A phenylalanine at the end of a helix, just ahead of a β-strand, is the landmark of this site on the MaoC-like domain-containing protein from a Chloroflexota bacterium. The binder is a 92-residue miniprotein. All structures and binding effects described here are computed, and only experiments could confirm them.

Target sequence: MNAAKPVTAATVHAGQELPGFQRAITGMIMRTRQWHGTNIVHSDPAMAARQGMKKPPATGQISAAYIQEMCVAFLGEAMFFNSLLDVRFRRPVFEDERLAIGGTVAEVTPQPGGKKIAIHAWAKNQDGVEVTTARIEAFLPEKK

Starting binder: MEESLVIDIRVLEVDERGRILALEVLTAEERELPPPPPDEEAPSVTVSQLEDGEVTVTFPPGVEDNEETIADAKDFARAALEPLLALRAELR

Here is the predicted structure of the unmutated complex.
């Protein structure tokens, strides 16, 4: 339902903001598989906020998915080919946190047939802490 | 010796709304890759999409090839592909 049209090679510019959004971390989302490889000692337990709640999961896969969702809305079909997302998981995420998902176009490089872009993206919790950051690289072709 | 687990995943089956019904692991191999930038201590995962319906997930060094890692890789692949597949389903 985000109505913004995907960016094009003609419309993209450095400094451009991606269509961000917010998500609440609920108990239902917390039952999704957690990122493997996170140090368990540092990602272990938060408070349950819902009735009958489970310990919140830690992590990264959820916030990475939100960043990917934003990037698809911004890039559209350009995400289908030759895209790369490099995600870094900086802090665990717990139930009852809210994540603000955002990003900006960091670089635009003209190339034959279009433009190469790099995006800096983040997930910030309610305290303004970047719990996840990412770099996305993609190619925007000029009009076919 | 900084070997990273690299997992290639392909979509096998998608429903009318773009939901992934099945994924297939094509390969799961350790490869020598450049280390993350030295000033970063946070673990990183790279998700790249080089071909329609395929995703490569690269884990940081030290991640083992086991059932949990494969499931995590599939979750990353689903997250990367389902929004695109849903967009296509709306546009048909």
């Amino acid at each position: 339902m985000n109505a913004a049209k995907p960016v094009t090679a003609a419309t993209v510019h450095a400094g451009q903001e991606l269509p961000g959004f917010q998500r609440a971390i609920t108990g239902m989302i917390m039952r999704t598989r957690q990122w493997h490889g996170t140090n368990i000692v540092h990602s272990d337990p938060a408070m349950a906020a819902r009735q009958g709640m489970k310990k919140p999961p830690a992590t990264g896969q959820i916030s990475a998915a939100y960043i990917q969702e934003m990037c698809v809305a911004f890039l559209g079909e350009a995400m289908f080919f030759n895209s790369l997302l490099d995600v870094r998981f900086r802090r665990p995420v717990f139930e009852d946190e809210r994540l603000a998902i955002g990003g900006t176009v960091a670089e635009v490089t003209p190339q034959p047939g279009g433009k190469k872009i790099a995006i800096h993206a983040w997930a910030k919790n309610q305290d303004g802490v970047e719990v996840t950051t990412a770099r996305i690289e993609a190619f925007l072709p000029e009009k076919k | 010796m900084e070997e990273s687990l690299v997992i290639d995943i392909r979509v096998l089956e998608v429903d009318e709304r773009g939901r992934i019904l099945a994924l297939e692991v094509l390969t799961a191999e350790e490869r020598e890759l450049p280390p993350p930038p030295p000033d970063e201590e946070a673990p990183s995962v790279t998700v790249s999409q080089l071909e329609d319906g395929e995703v490569t997930v690269t884990f940081p060094p030290g991640v083992e090839d086991n059932e949990e890692t494969i499931a995590d890789a599939k979750d990353f692949a689903r997250a990367a592909l389902e929004p695109l597949l849903a967009l296509r389903a709306e546009l048909r």

In the starting model, binder strand 3 pairs with the target strand running from N82 to F89. Binder helix 1 lies across target Q61, A65 and V72 and reaches the phenylalanine, F80. Each variant is compared with the parent sequence, meaning the best design up to that point.

E40Q, in the binder loop before strand 3, comes out level in the prediction. The glutamate forms a salt bridge with target R90, whereas the neutral glutamine rests against target R88 in a shifted pose. New contacts elsewhere may offset the lost charge pair. The parent sequence keeps E40.

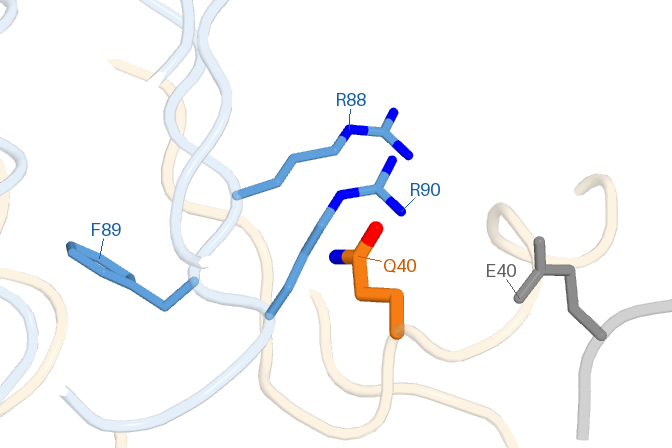
E40Q near target R88, F89 and R90, with the old binder laid onto the new pose, the old side chain gray, the new one orange and target residues blue. In every panel, a dashed line is a polar contact in that particular model; the text follows the consensus of the predictions, so the two can differ.

T46S, in strand 3, is predicted to boost binding. Threonine leans on target L84, while serine, one methyl group smaller, only grazes L85 and D86. The pose shifts, bringing binder A42 against target F89 and binder A80 against target V87 at the cost of some other contacts. The benefit may come from this resettling, and T46S is carried forward.

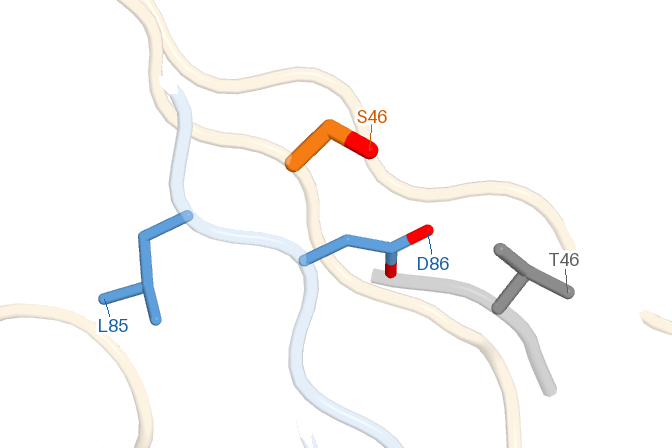
T46S beside target L85 and D86, with the old binder laid onto the new pose.

A79L, in helix 1, comes out behind in the prediction. Alanine nestles among target P56, Q61 and F89, but leucine keeps only Q61, which suggests too little room for the larger side chain. A79 stays.

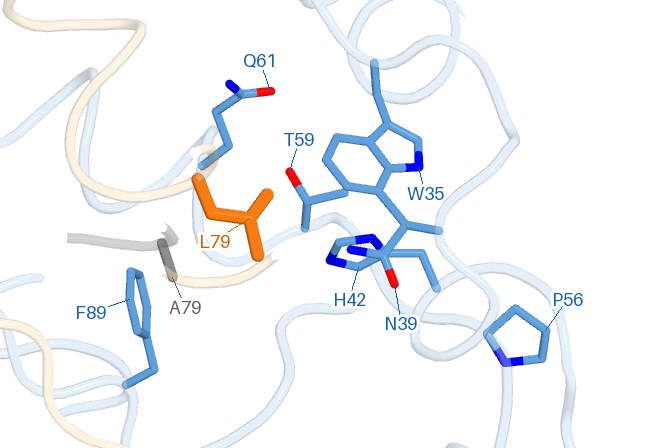
A79L among target residues including P56, Q61 and F89.

V47I+D75N+A80G is predicted to diminish binding sharply. In the parent sequence, V47 pairs with the backbone of target L85, D75 touches target P56, and A80 meets target V87 and F89 while its backbone hydrogen-bonds to Q68. The variant cannot be placed reliably on the target and is dropped. Glycine may weaken helix 1, but the three effects cannot be separated.

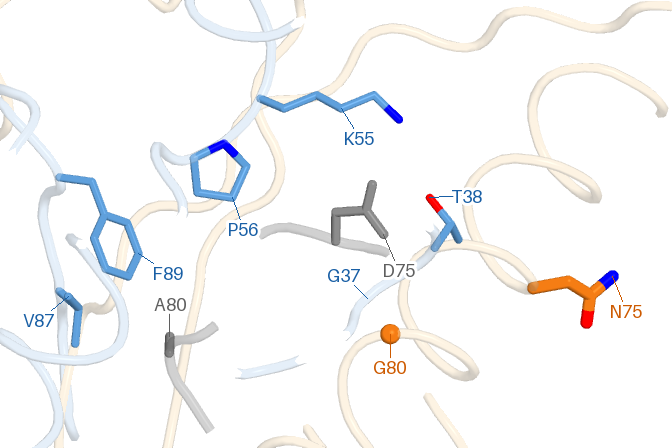
D75N and A80G near target P56, V87 and F89, with the variant laid onto the earlier pose.

With L50V+E68L+D75E, predicted binding is about unchanged. Binder L50 and E68 give up glancing contacts with target F80 and K54, respectively, and position 75 trades target P56 for H36. The binder also adopts a different pose, so the tie says little about any one side chain. None of the three is kept.

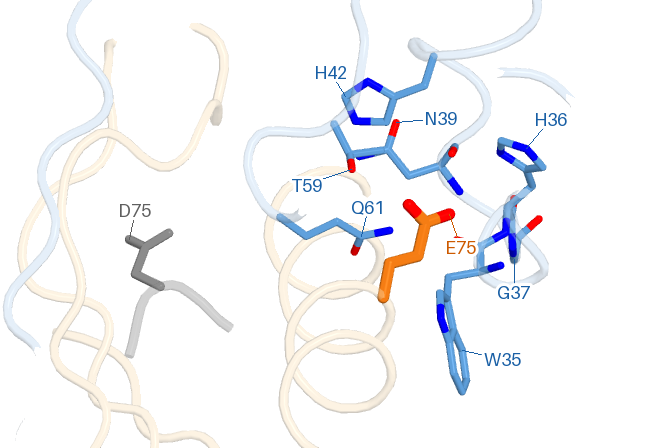
D75E near target W35, H36 and Q61, with the old binder laid onto the new pose.

T27S, in strand 2, makes no appreciable difference to the prediction. Neither threonine nor serine has a lasting contact with the target, and the parent sequence stands.

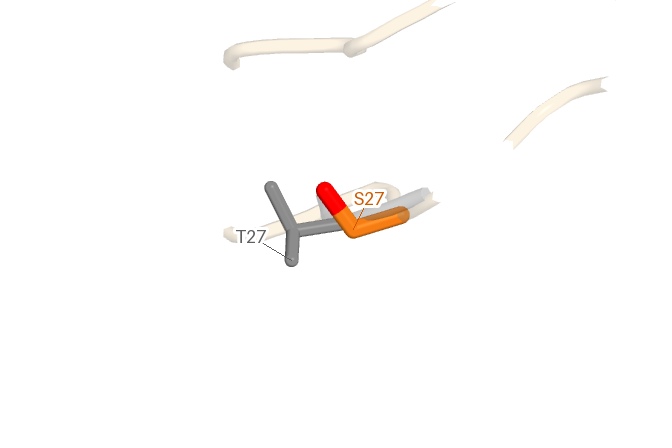
T27S, with no target residue close enough to be drawn.

S48A+Q49F+L87Y comes out ahead in the prediction. In strand 3, position 48 only brushes target S83 and L84, before and after. Binder F49 keeps the backbone hydrogen bond to target S83, adds one to N82, and settles against M79 and S83. On helix 1, L87 touches target Q68, whereas Y87 lies on V72 and G76. The pose shifts too, bringing binder D52 against target F81. The two rings plausibly cover this largely nonpolar end of the site better, although no single mutation can be credited. All three enter the parent sequence.

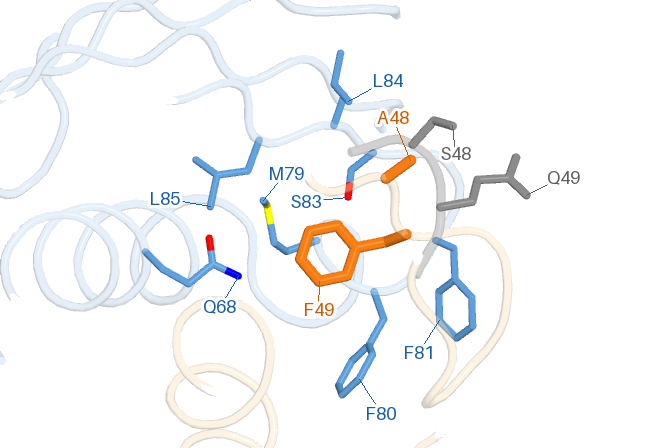
Q49F and S48A among target residues including M79, F80, S83 and L84.

F49L is predicted to diminish binding. Leucine holds neither the ring's contacts with target M79 and S83 nor the backbone pairing with N82 and S83, and the binder takes a different pose. Hydrophobicity alone seems insufficient here, and the size or flat shape of phenylalanine may help seat this end of the strand. F49 is retained.

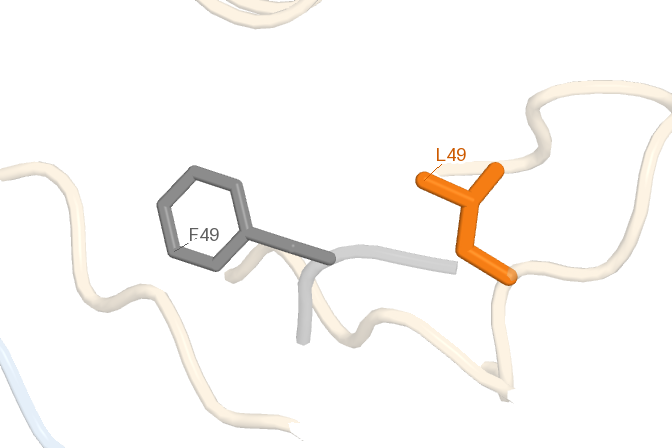
F49L, with the old binder laid onto the new pose and no target residue close enough to be drawn.

D75K, in helix 1, roughly ties with the parent sequence in the prediction. Lysine preserves the aspartate's contact with target Q61 and also reaches H36. Since the charge can be reversed, a negative charge appears unnecessary here, but with no gain D75 stays.

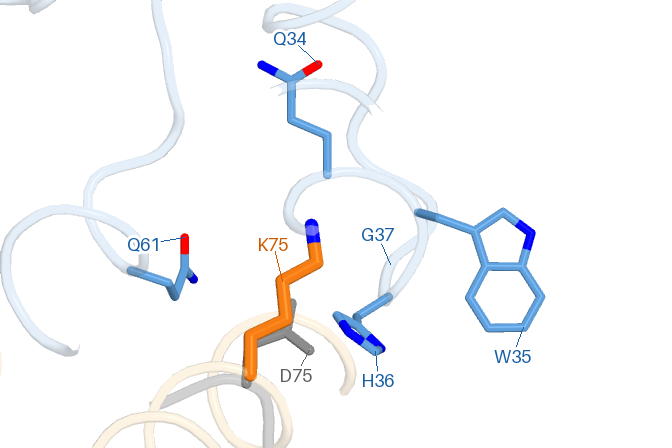
D75K near target W35, H36 and Q61.

D72A, a helical turn earlier, is predicted to boost binding. Aspartate presses against target W35, while alanine only skims H36, G37, I40 and Q61. Elsewhere, binder V45 gains contact with target F89. A carboxylate is costly to shield from water without a charged partner, so removing it from beside the tryptophan may be worth more than the contact it makes. D72A joins the parent sequence.

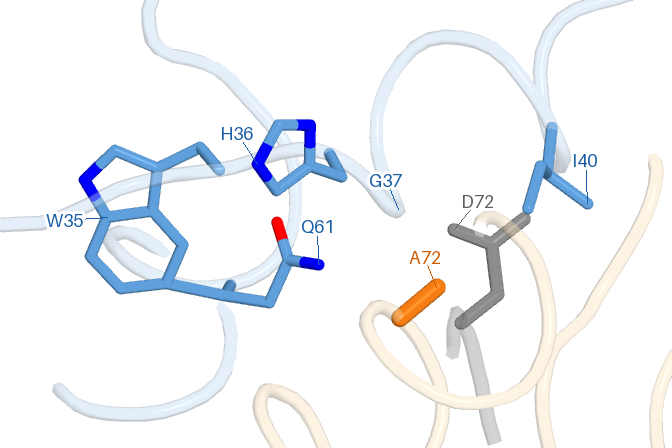
D72A with target W35, H36, G37, I40 and Q61.

A80I, also in helix 1, falls behind in the prediction. Isoleucine keeps the backbone hydrogen bond to target Q68 and adds packing against A64, Q68 and L85. However, binder D75 loses target Q61 and binder A79 loses target A65, as though the branched side chain props the helix away from the surface. A80 is kept.

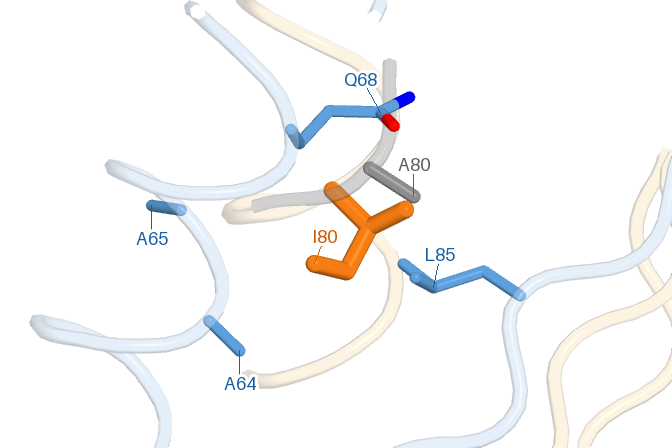
A80I with target A64, A65, Q68 and L85.

F59L, in strand 4, comes out far behind in the prediction. Phenylalanine rests on the nonpolar target pair I40 and V41, which the shorter leucine no longer holds. Helix 1 also loses contacts with target Q61, A65 and E69, suggesting that the ring helps position the wider binding face. The parent sequence retains F59.

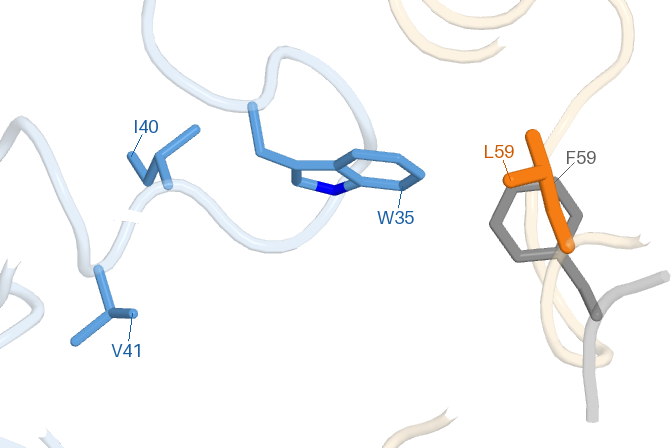
F59L beside target W35, I40 and V41.

S46N+V63A+E90A is predicted to diminish binding greatly. In the current parent sequence S46 hydrogen-bonds to target D86, and asparagine keeps that bond while adding some packing. Binder V63, in a loop, loses a faint contact with target I40, and position 90 has no stable target partner in either form. These small changes do not explain so large a drop or single out one mutation. The variant is set aside.

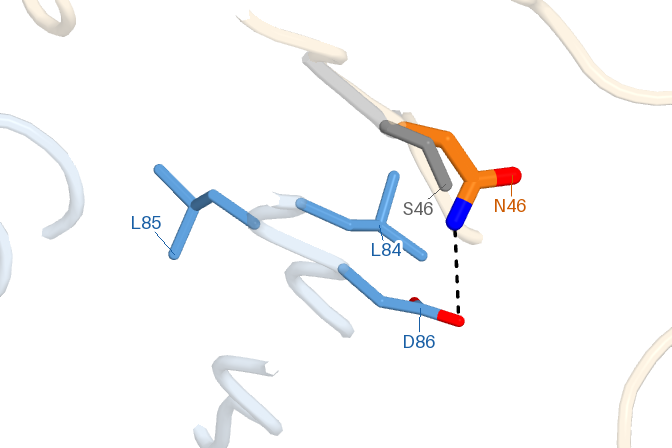
S46N opposite target L84, L85 and D86.

D65L leaves predicted binding about where it is. This binder loop position makes no persistent target contact whether charged or nonpolar, and the mutation is not carried forward.

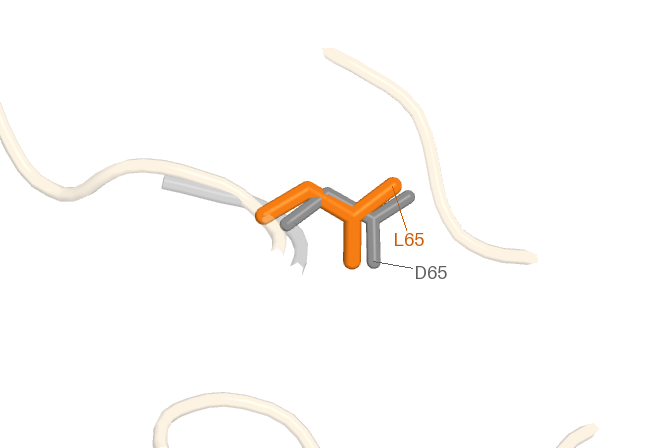
D65L, with no target residue close enough to be drawn.

D75N on its own lands far behind in the prediction. Asparagine touches target Q61 just as aspartate does, while the distant backbone hydrogen bond from binder A42 to target R88 disappears. Loss of negative charge is an unlikely cause, given that lysine is tolerated in an earlier parent sequence, and the local contacts offer no explanation. D75 remains.

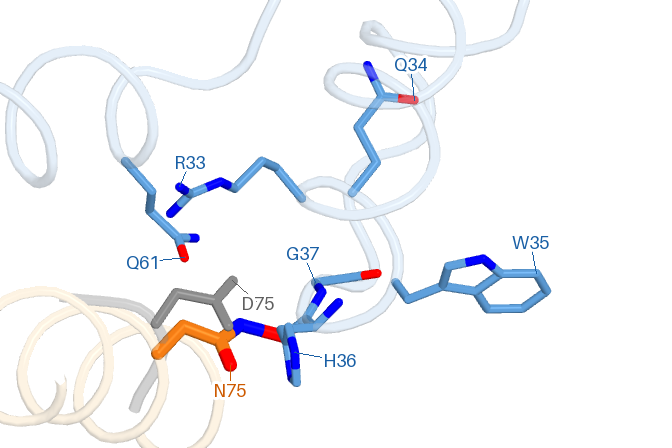
D75N near target W35, H36 and Q61.

E40K is predicted to diminish binding by a wide margin. In this parent sequence E40 forms a salt bridge with target R88, whereas lysine finds no steady partner. The loop's contacts rearrange: binder A42 loses its backbone hydrogen bond to R88, binder P37 gains one, and binder D39 pairs with target R90. Since neutral glutamine is tolerated in the starting design, repulsion from the two arginines may matter more than the lost bridge. E40 is kept.

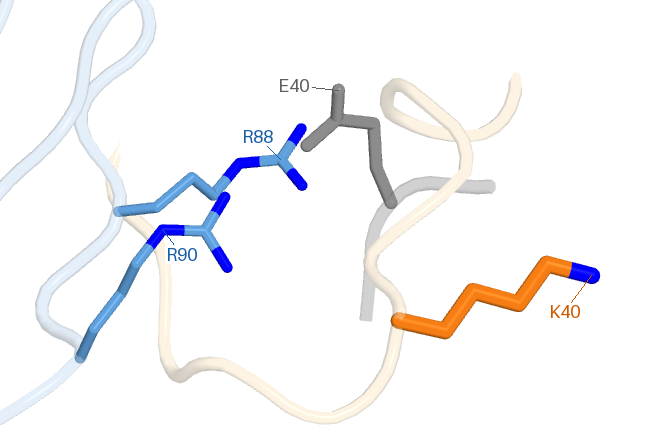
E40K beside target R88 and R90.

The best design overall is T46S+S48A+Q49F+D72A+L87Y, which comes out far ahead of the start in the prediction and has a confidently modelled interface.

Final binder: MEESLVIDIRVLEVDERGRILALEVLTAEERELPPPPPDEEAPSVSVAFLEDGEVTVTFPPGVEDNEETIAAAKDFARAALEPLLAYRAELR

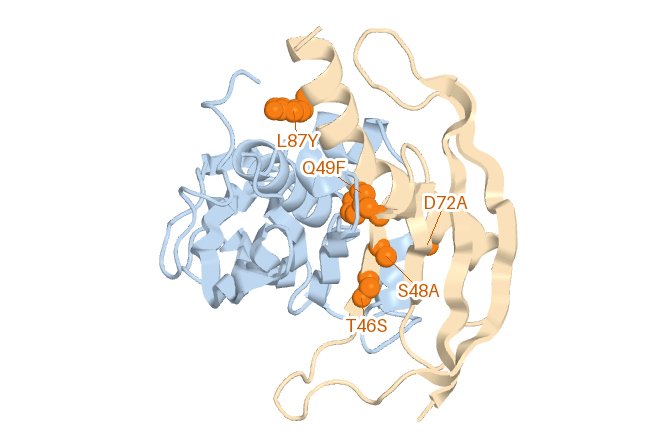
The whole final complex, with the target pale blue, the binder pale orange and side chains that differ from the start as orange spheres.

Against this target, the predictions favor a binder strand that pairs with target N82 to F89 through the backbones of binder P43, V45, V47 and F49. Serine suits position 46, opposite target D86. Phenylalanine is preferred to leucine both at 49, against target M79, and at 59, against target I40 and V41. In the loop before the pairing strand, glutamate at 40 complements the target's arginines and glutamine appears acceptable, but lysine is best avoided.

On helix 1, the favored design places F76 against target Q61 and F89, covers the target patch of V72, G76, M79 and F80 with L84 and Y87, and pairs binder R88 with target E77. The support for Y87 comes only from a combined variant. Where the helix runs close to the target, the predictions favor alanine: over aspartate at 72, over leucine at 79 and over isoleucine at 80. They accept either charge at binder position 75, but argue against asparagine there and against added bulk at 79 and 80.